Nanobody substitutions against a spider mite phosphomevalonate kinase

Target, phosphomevalonate kinase from Tetranychidae: MSGKPVLVVILSGKRKSGKDFVAELIEKRYRNGLAVIHISKPIKQKYAELHGAAFDELMKASEYKEQFRLDMVKWSEKEKLDRNDQAYFLKLAIELEKAQERKVWLVADARRPADIGYFDSPQFDSVEIIKVRIQATDETRKSRGWMFTKNIDDATTECGLDNFTDWTHVIDNNGTCDELVERLNVIFDKIDQALT

Starting nanobody (VHH), numbered sequentially like the target: QVQLQESGGGLVQAGGSLRLSCAASGITISNAVLAWYRQTPGKQRERIAIILIFGGTFYVDSVKGRFTISRDDAKNTMYLQMNSLIPEDTAVYYCNLGAFLRSSVLHFWGRGTQVTVSS

Predicted structure:
């Protein structure tokens, strides 16, 4: 009977765009009503397990943490290539959260065309998909502590959706929190409808 | 069936060198995190060297500059070059392979090889 959602909300945005704040807002507002899917969660968990450690323990080695992050990104890309499945970690994240038990799925961290395109497959034909890009200007991102970092901000993990244009909503986040919440009402209305 | 087989251990005088090998069968090492551990009687097994999937290496302070971990993915083998050995290096040395199989991470261990450094 269940196993398919009514609605999938896909969030995307660059570092310091406020995407993570939006994901937290939605999660807090609808707690227990939706599955929150972080594609990065199984990546971090499995990478740390390769080292025989918890991810937080691995990141405590502050001198080496950026080397570990770079290796993890390369490893996750190689795993997807070797399996010929660009949605592999997205599917693993869906299973990890037991998302089939919820009517609404929030994909909190889409970064690649495949993270969005997976939901174009026939199993989701009856499911409403809304694709949300959270944007902020470079000036705003810098005011939030963003510094351009070579091999992160010019990598495909940050630039992989630069040419994607099929957004359902593009939400500008350059102002106040209250202004952001008002712009998010179109998303809140969709989630409210799906949960009734 | 995954199997790791260490070789190259033995008795060596202080200041000498040994090269340990760990040959893997039943699994390809190319997507694995590889490590060497050592253990003396009555102590916990200590990870002394690790080589990341894309080649970064890390060592505990007690072996840094003297030991070098390497991998040869074409031969499905990892190595530990041990130079300037001291009696405190006397231990059983184990190779470890961490691999992501299907949707689980598994760790495979060798049986260990004894290294004894005499003064």
């Amino acid at each position: 009977m269940s196993g398919k959602p009514v609605l999938v909300v896909i969030l995307s945005g660059k570092r310091k765009s406020g995407k993570d704040f939006v994901a937290e807002l939605i999660e807090k507002r609808y707690r227990n009503g939706l599955a929150v899917i972080h594609i990065s969660k199984p990546i971090k968990q499995k990478y740390a397990e390769l080292h025989g450690a918890a991810f937080d323990e691995l990141m405590k080695a502050s001198e080496y943490k950026e080397q570990f992050r770079l290796d993890m990104v390369k490893w996750s890309e190689k795993e997807k290539l070797d399996r010929n499945d660009q949605a592999y970690f997205l599917k693993l994240a869906i299973e990890l959260e037991k998302a089939q038990e919820r009517k609404v799925w929030l994909v909190a961290d889409a970064r690649r065309p495949a993270d969005i395109g997976y939901f174009d497959s026939p199993q989701f034909d009856s499911v409403e998909i809304i694709k949300v890009r959270i944007q902020a200007t470079d000036e705003t991102r810098k005011s939030r502590g963003w510094m351009f970092t070579k091999n992160i901000d010019d990598a495909t993990t940050e630039c992989g959706l630069d040419n994607f244009t099929d957004w359902t909503h593009v939400i500008d986040n350059n102002g106040t929190c209250d202004e952001l919440v008002e712009r998010l009402n179109v998303i809140f209305d969709k989630i409210d409808q799906a949960l009734t | 069936q995954v199997q790791l087989q260490e070789s190259g251990g033995g008795l060596v005088q202080a200041g000498g060198s040994l090269r340990l090998s760990c040959a893997a069968s039943g699994i390809t090492i190319s997507n694995a995190v590889l490590a060497w551990y050592r253990q003396t009687p009555g102590k916990q097994r200590e990870r002394i060297a690790i080589i990341l999937i894309f080649g970064g290496t890390f060592y505990v302070d007690s072996v840094k500059g003297r030991f070098t971990i390497s991998r040869d993915d074409a031969k499905n083998t990892m190595y530990l070059q041990m130079n300037s050995l001291i009696p405190e290096d006397t231990a059983v040395y184990y190779c470890n392979l961490g691999a992501f199989l299907r949707s689980s991470v598994l760790h495979f261990w060798g049986r260990g090889t004894q290294v004894t450094v005499s003064s």

Every structure and binding outcome here came from computation, and none was checked by experiment.

1. F54M+F100L was predicted to boost binding. In CDR2, M54 kept the backbone hydrogen bond to the target's D71 and lay against D71 and K74, giving up the ring's contacts with W75 and K78. In CDR3, L100 filled the same site as phenylalanine, among the target's K46, W75, E79, Y88 and F89, and added a backbone hydrogen bond to R83. This variant could not separate the two effects, but it became the running best.

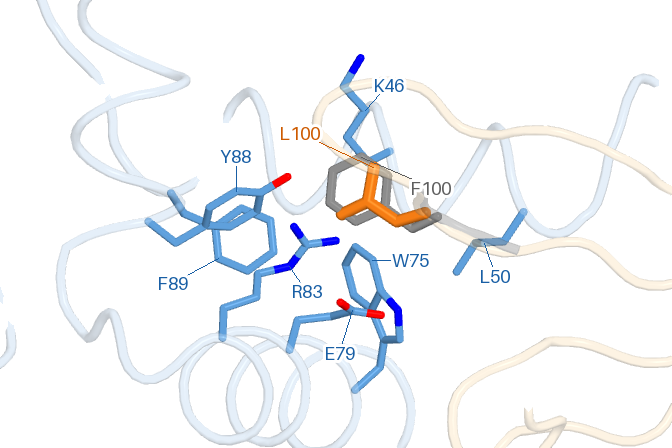
F100L beside the target's K46, W75, E79, R83, Y88 and F89, with the old side chain gray, the new one orange and target residues blue. Dashes in these pictures mark polar contacts in a single prediction; some don't hold up in repeat predictions, and the text doesn't count them.

2. G98I was predicted to diminish binding sharply. The CDR3 glycine had only grazed the target's L50. Isoleucine pressed against it, but hydrogen bonds were lost from the binder's framework R47 to the target's H51 backbone and from the binder's I53 backbone to the target's D71. The added bulk probably shifted the nanobody's seating.

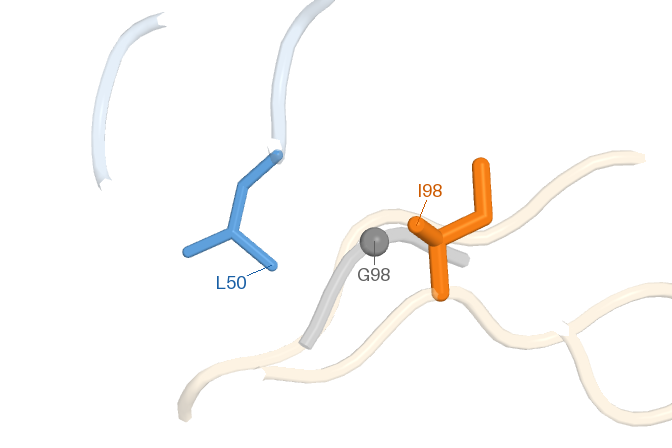
G98I next to the target's L50.

3. With N31I, predicted binding diminished. The CDR1 asparagine had rested against the target's W75, K78 and E79, hydrogen bonding to the W75 backbone and to E79. Isoleucine has no side-chain hydrogen bonding groups and merely brushed E79 and D82, so this charged patch seemed to prefer a polar partner.

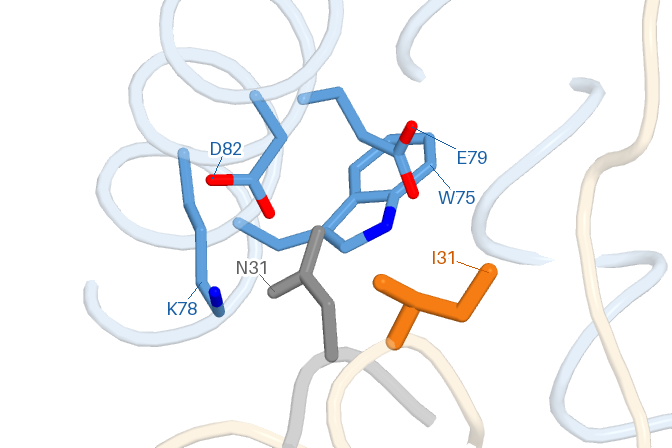
N31I with the target's W75, K78, E79 and D82.

4. G98F was predicted to diminish binding severely. Where glycine had sat lightly by the target's L50, phenylalanine left the complex without a reliable modelled arrangement. Together with G98I, this suggested too little room for a large side chain.

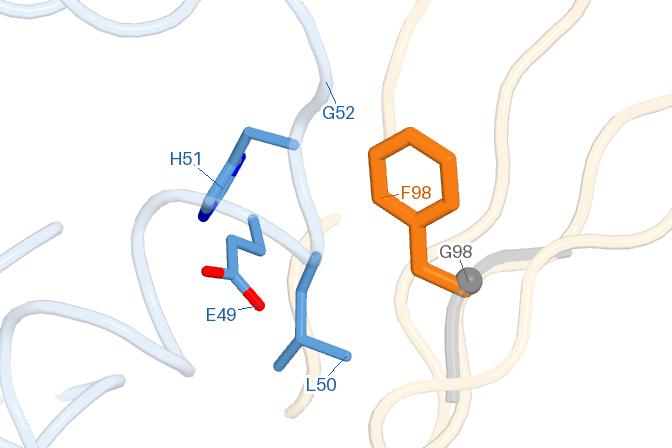
G98F laid onto the earlier design's pose, near the target's E49, L50, H51 and G52.

5. H107W was predicted to diminish binding. The CDR3 histidine had leaned on the target's L50 and hydrogen bonded to the backbone of E49 and L50. Tryptophan lay against the target's H51 and G52 instead, and that contact apparently did not repay the lost hydrogen bonds.

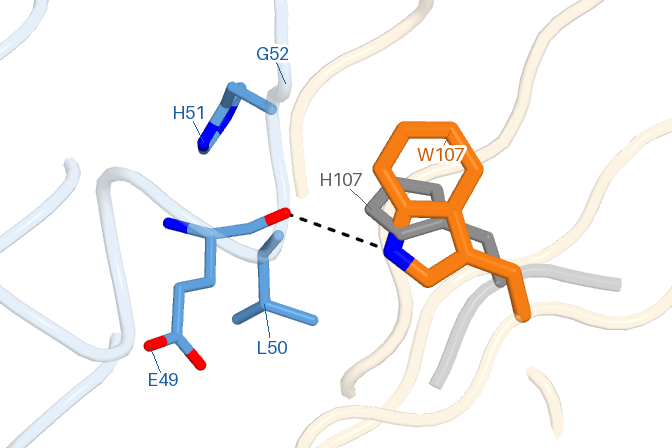
H107W beside the target's E49, L50, H51 and G52.

6. Predicted binding diminished with S30L+M54Y+V105T. In CDR1, L30 lost serine's faint contact with the target's K78. Y54 kept the backbone bond to the target's D71 but nestled against K74 alone, while CDR3's T105 traded contact with the target's K46 for a hydrogen bond to E49. The binder's N31 and H107 also lost their bonds to the target's E79 and L50, respectively. No single substitution could be blamed.

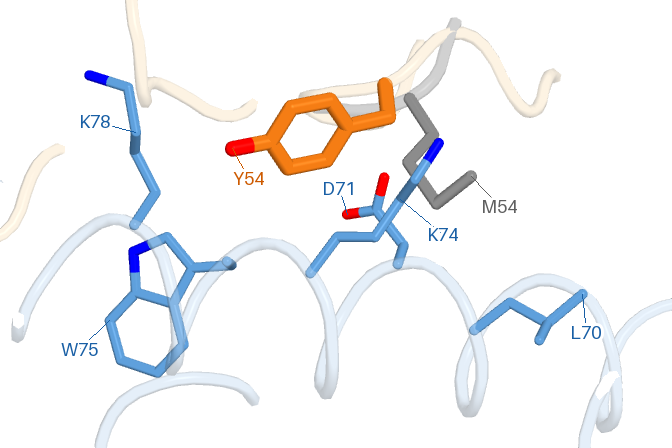
M54Y with the target's L70, D71, K74, W75 and K78.

7. S30N+L52G+L100F was predicted to diminish binding. N30 found no lasting partner, and F100 occupied leucine's site without the backbone bond to the target's R83. Glycine removed the CDR2 side chain that had covered the target's F68 and D71, a plausible cost, though not an isolated one. A new salt bridge from the binder's K64 to the target's E63 came with the same N31 and H107 hydrogen bond losses as in variant 6.

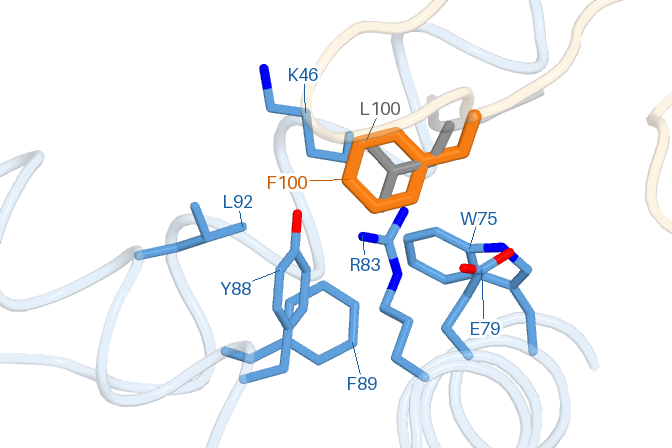
L100F among the target's K46, W75, E79, R83, Y88 and F89.

8. A99K was predicted to boost binding. Alanine and lysine at this CDR3 position each only skimmed the target's L50, so the contacts did not explain the gain. K99 was carried forward in the new running best.

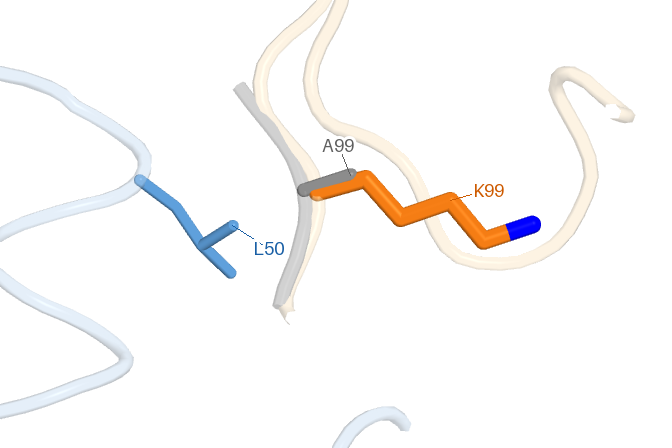
A99K near the target's L50.

9. M54F+R102L left predicted binding about the same. F54 exchanged contact with the target's L70 and D71 for W75 and K78, keeping its backbone bond to D71, while the binder's N31 moved its hydrogen bonding from the target's W75 and E79 to D82. In CDR3, L102 preserved arginine's bonds to the target's R83 and Y88, which were made through the binder's backbone and so need not depend on the side chain. The running best stood.

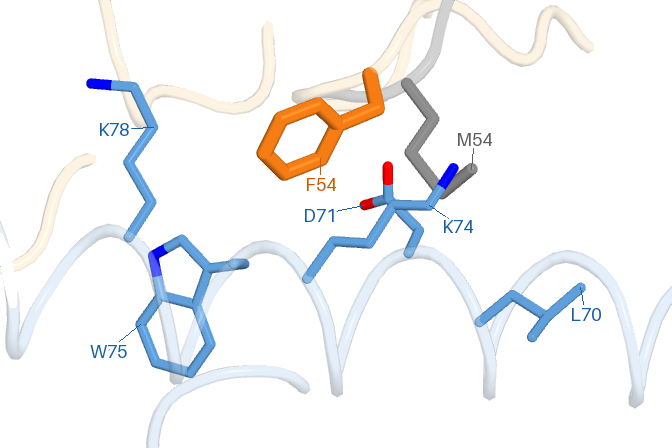
M54F beside the target's L70, D71, K74, W75 and K78.

10. V33L+I53S+V105R was predicted to diminish binding drastically. CDR1's V33 had rested on the target's L50 and H51, CDR2's I53 on D71 and W75, and CDR3's V105 on K46, E49 and L50. The variant gave no trustworthy pose. Crowding near the target's L50 or lost hydrophobic cover for W75 could have been responsible.

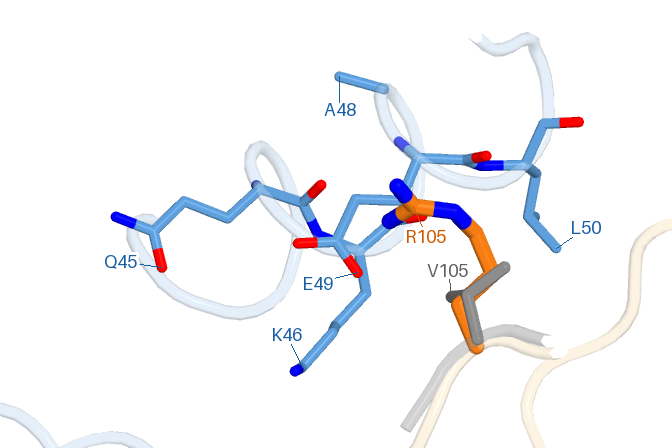
V105R laid onto the earlier design's pose, near the target's K46, E49 and L50.

11. A large drop in binding was predicted for L52P+M54F+L100F. P52 still met the target's H51 and F68 but lost D71, and F54 no longer made the backbone bond to D71. F100 lost the target's F89 and the bond to R83 while picking up L50, and the binder's N31 left the target's W75 and K78. Proline may have distorted CDR2, since F54 had kept its D71 bond in variant 9.

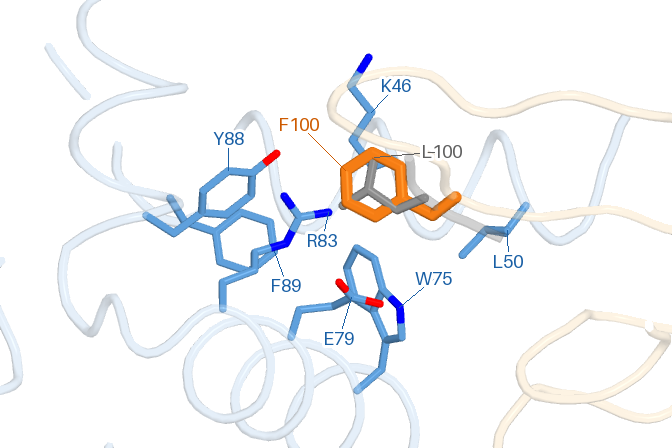
L100F with the target's K46, L50, W75, E79, R83, Y88 and F89.

12. F58M+K99S+L100I was predicted to diminish binding greatly. In CDR2, M58 kept the target's Y64 and F68 and added Q67, while S99 stayed as marginal to the interface as lysine. The conspicuous change was I100, which touched only the target's L50 and W75, losing K46, E79, Y88, F89 and the R83 bond. Branching close to the backbone may fit that site poorly, although undoing the helpful K99 could also have contributed.

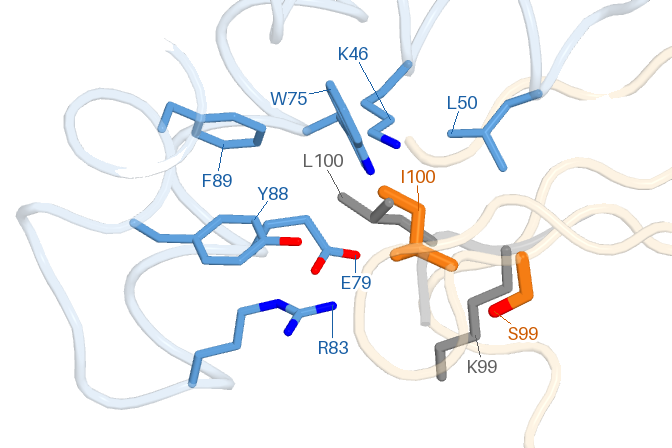
L100I and K99S near the target's K46, L50, W75, E79, Y88 and F89.

13. M54F alone made no appreciable difference to predicted binding. The ring gained the target's W75 and K78, lost L70 and kept the backbone bond to D71, while the binder's N31 again switched to the target's D82. M54 stayed. This suggested that F100L had supplied the gain in variant 1, although the background now included K99.

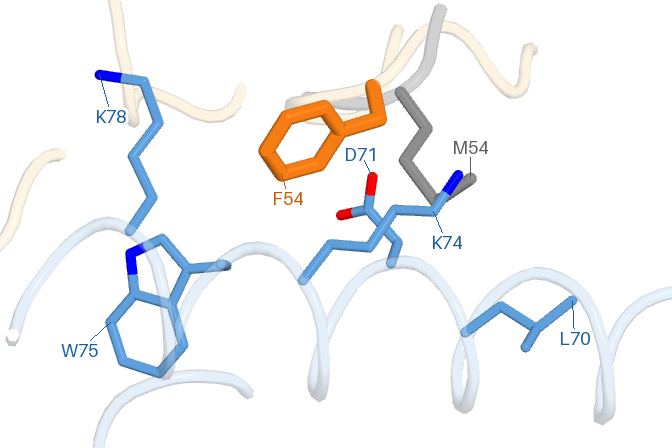
M54F against the target's L70, D71, K74, W75 and K78.

14. With L52M, predicted binding was essentially unchanged. Methionine kept leucine's contacts with the target's H51, F68 and D71 and also reached Q67. One flexible hydrophobic side chain seemed to serve as well as the other, and L52 remained.

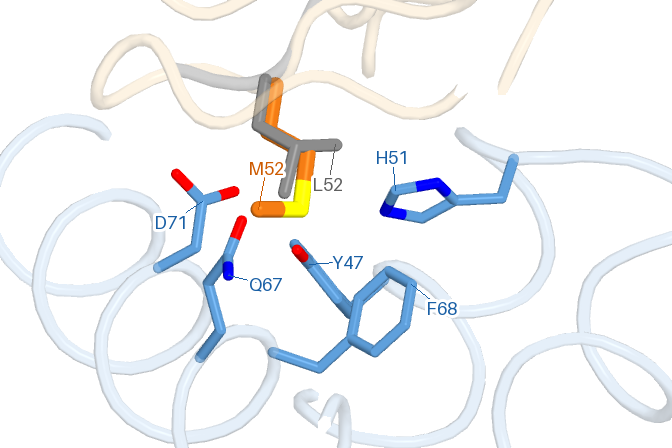
L52M beside the target's H51, Q67, F68 and D71.

15. F58E was predicted to diminish binding. Phenylalanine had lain against the target's Y64 and F68, whereas glutamate reached only Y64. Placing a carboxylate against this aromatic surface without a charged partner was probably unfavorable.

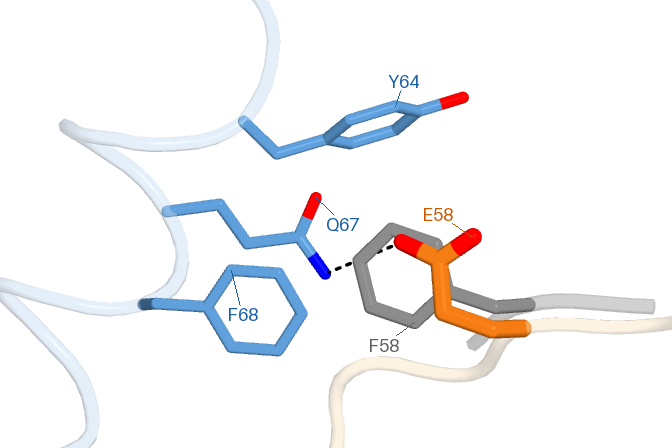
F58E with the target's Y64, Q67 and F68.

16. L52R was predicted to leave binding about level. Arginine maintained contact with the target's H51, F68 and D71, probably helped by its long aliphatic stem, and hydrogen bonded to Q67. Meanwhile the binder's F58 shifted from the target's F68 to the target's L58. The position tolerated a charge, but the substitution was not kept.

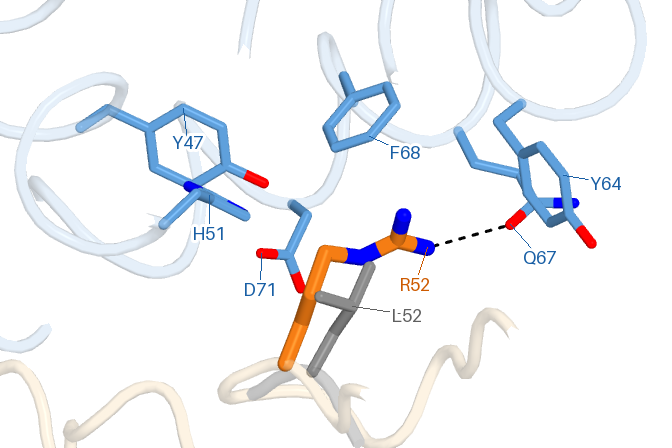
L52R near the target's H51, Y64, Q67, F68 and D71.

17. L52T+F58V+S103D was predicted to boost binding. T52 gave up the target's H51 but stayed against F68 and D71 and added a hydrogen bond to D71. V58 touched only the target's Y64, as glutamate had, but without a charge. In CDR3, D103 kept serine's backbone bond to the target's K46, hydrogen bonded to Y88 and met L92, though it sat near the like-charged E95. The new polar contacts may have outweighed that repulsion and the loss of the binder's L100 bond to the target's R83. All three substitutions entered the running best, with their individual shares unknown.

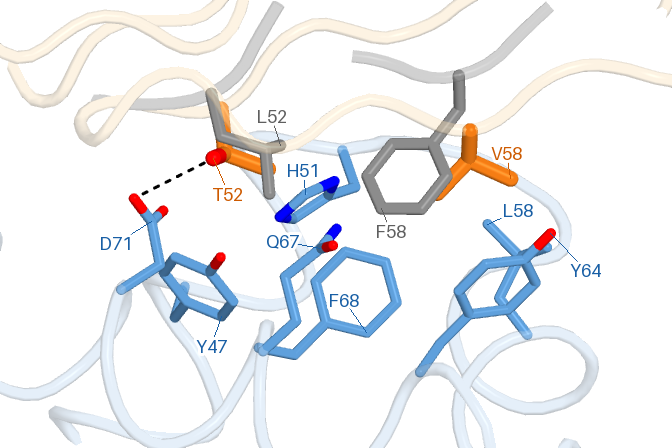
L52T and F58V with the target's H51, Y64, Q67, F68 and D71.

18. For T52P+V58F+R102L, predicted binding diminished. P52 retained the target's F68 but lost D71 and the hydrogen bond to it. F58 touched the target's L58 as well as Y64, and L102 kept its backbone bond to the target's R83 but not to Y88. The binder's N31 also lost the target's W75, while framework R47 gained a salt bridge to the target's E57. Proline was again a reasonable suspect, but was never tested alone.

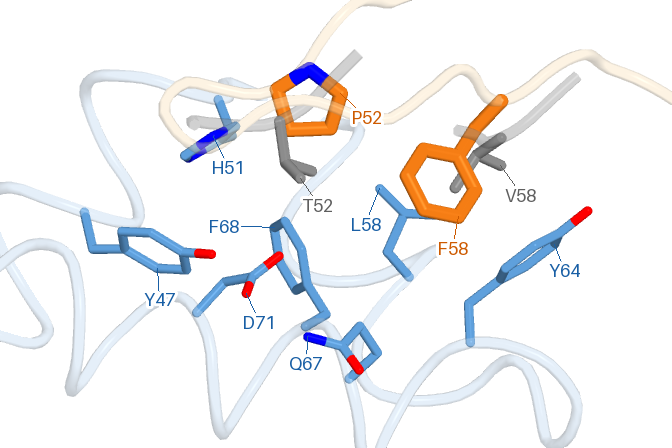
T52P and V58F beside the target's L58, Y64, F68 and D71.

The best design overall was variant 17, carrying L52T+F54M+F58V+A99K+F100L+S103D. It had a confidently modelled interface and was predicted to bind far better than the starting nanobody.

Final sequence: QVQLQESGGGLVQAGGSLRLSCAASGITISNAVLAWYRQTPGKQRERIAIITIMGGTVYVDSVKGRFTISRDDAKNTMYLQMNSLIPEDTAVYYCNLGKLLRDSVLHFWGRGTQVTVSS

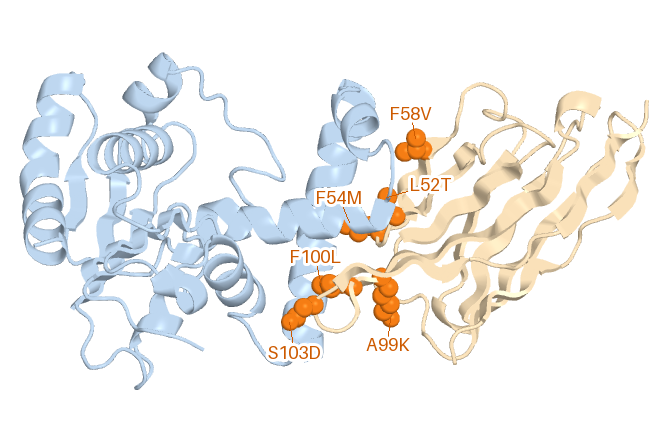
The whole final complex, with the target pale blue, the binder pale orange and side chains that differ from the start as orange spheres.

Against this target, the predictions favored a CDR2 anchored on the target's D71, through the backbone at binder positions 53 and 54 and, in the best design, the T52 side chain. Methionine and phenylalanine served equally at 54. Position 52 accepted leucine, methionine, arginine or threonine, all of which covered the target's F68 and D71, and an uncharged hydrophobic residue suited 58, against the target's Y64. In CDR1, polar N31 suited the target's W75, K78 and E79.

In CDR3, the predictions favored leucine at 100, in the site around the target's W75, Y88 and F89, and lysine at 99 for reasons the contacts did not reveal. The binder's 102 and 103 held the target's R83, Y88 and K46 largely through backbone bonds, with aspartate at 103 part of the best combination. Around the target's L50, the best design kept the binder's compact V33 and V105, glycine at 98 and hydrogen bonding H107.

The clearest things to avoid, by prediction, were bulk at binder position 98, isoleucine at 31, glutamate at 58 and tryptophan at 107. Glycine or proline at 52, isoleucine at 100 and V33L+I53S+V105R also deserved caution, though those substitutions were seen only in combination.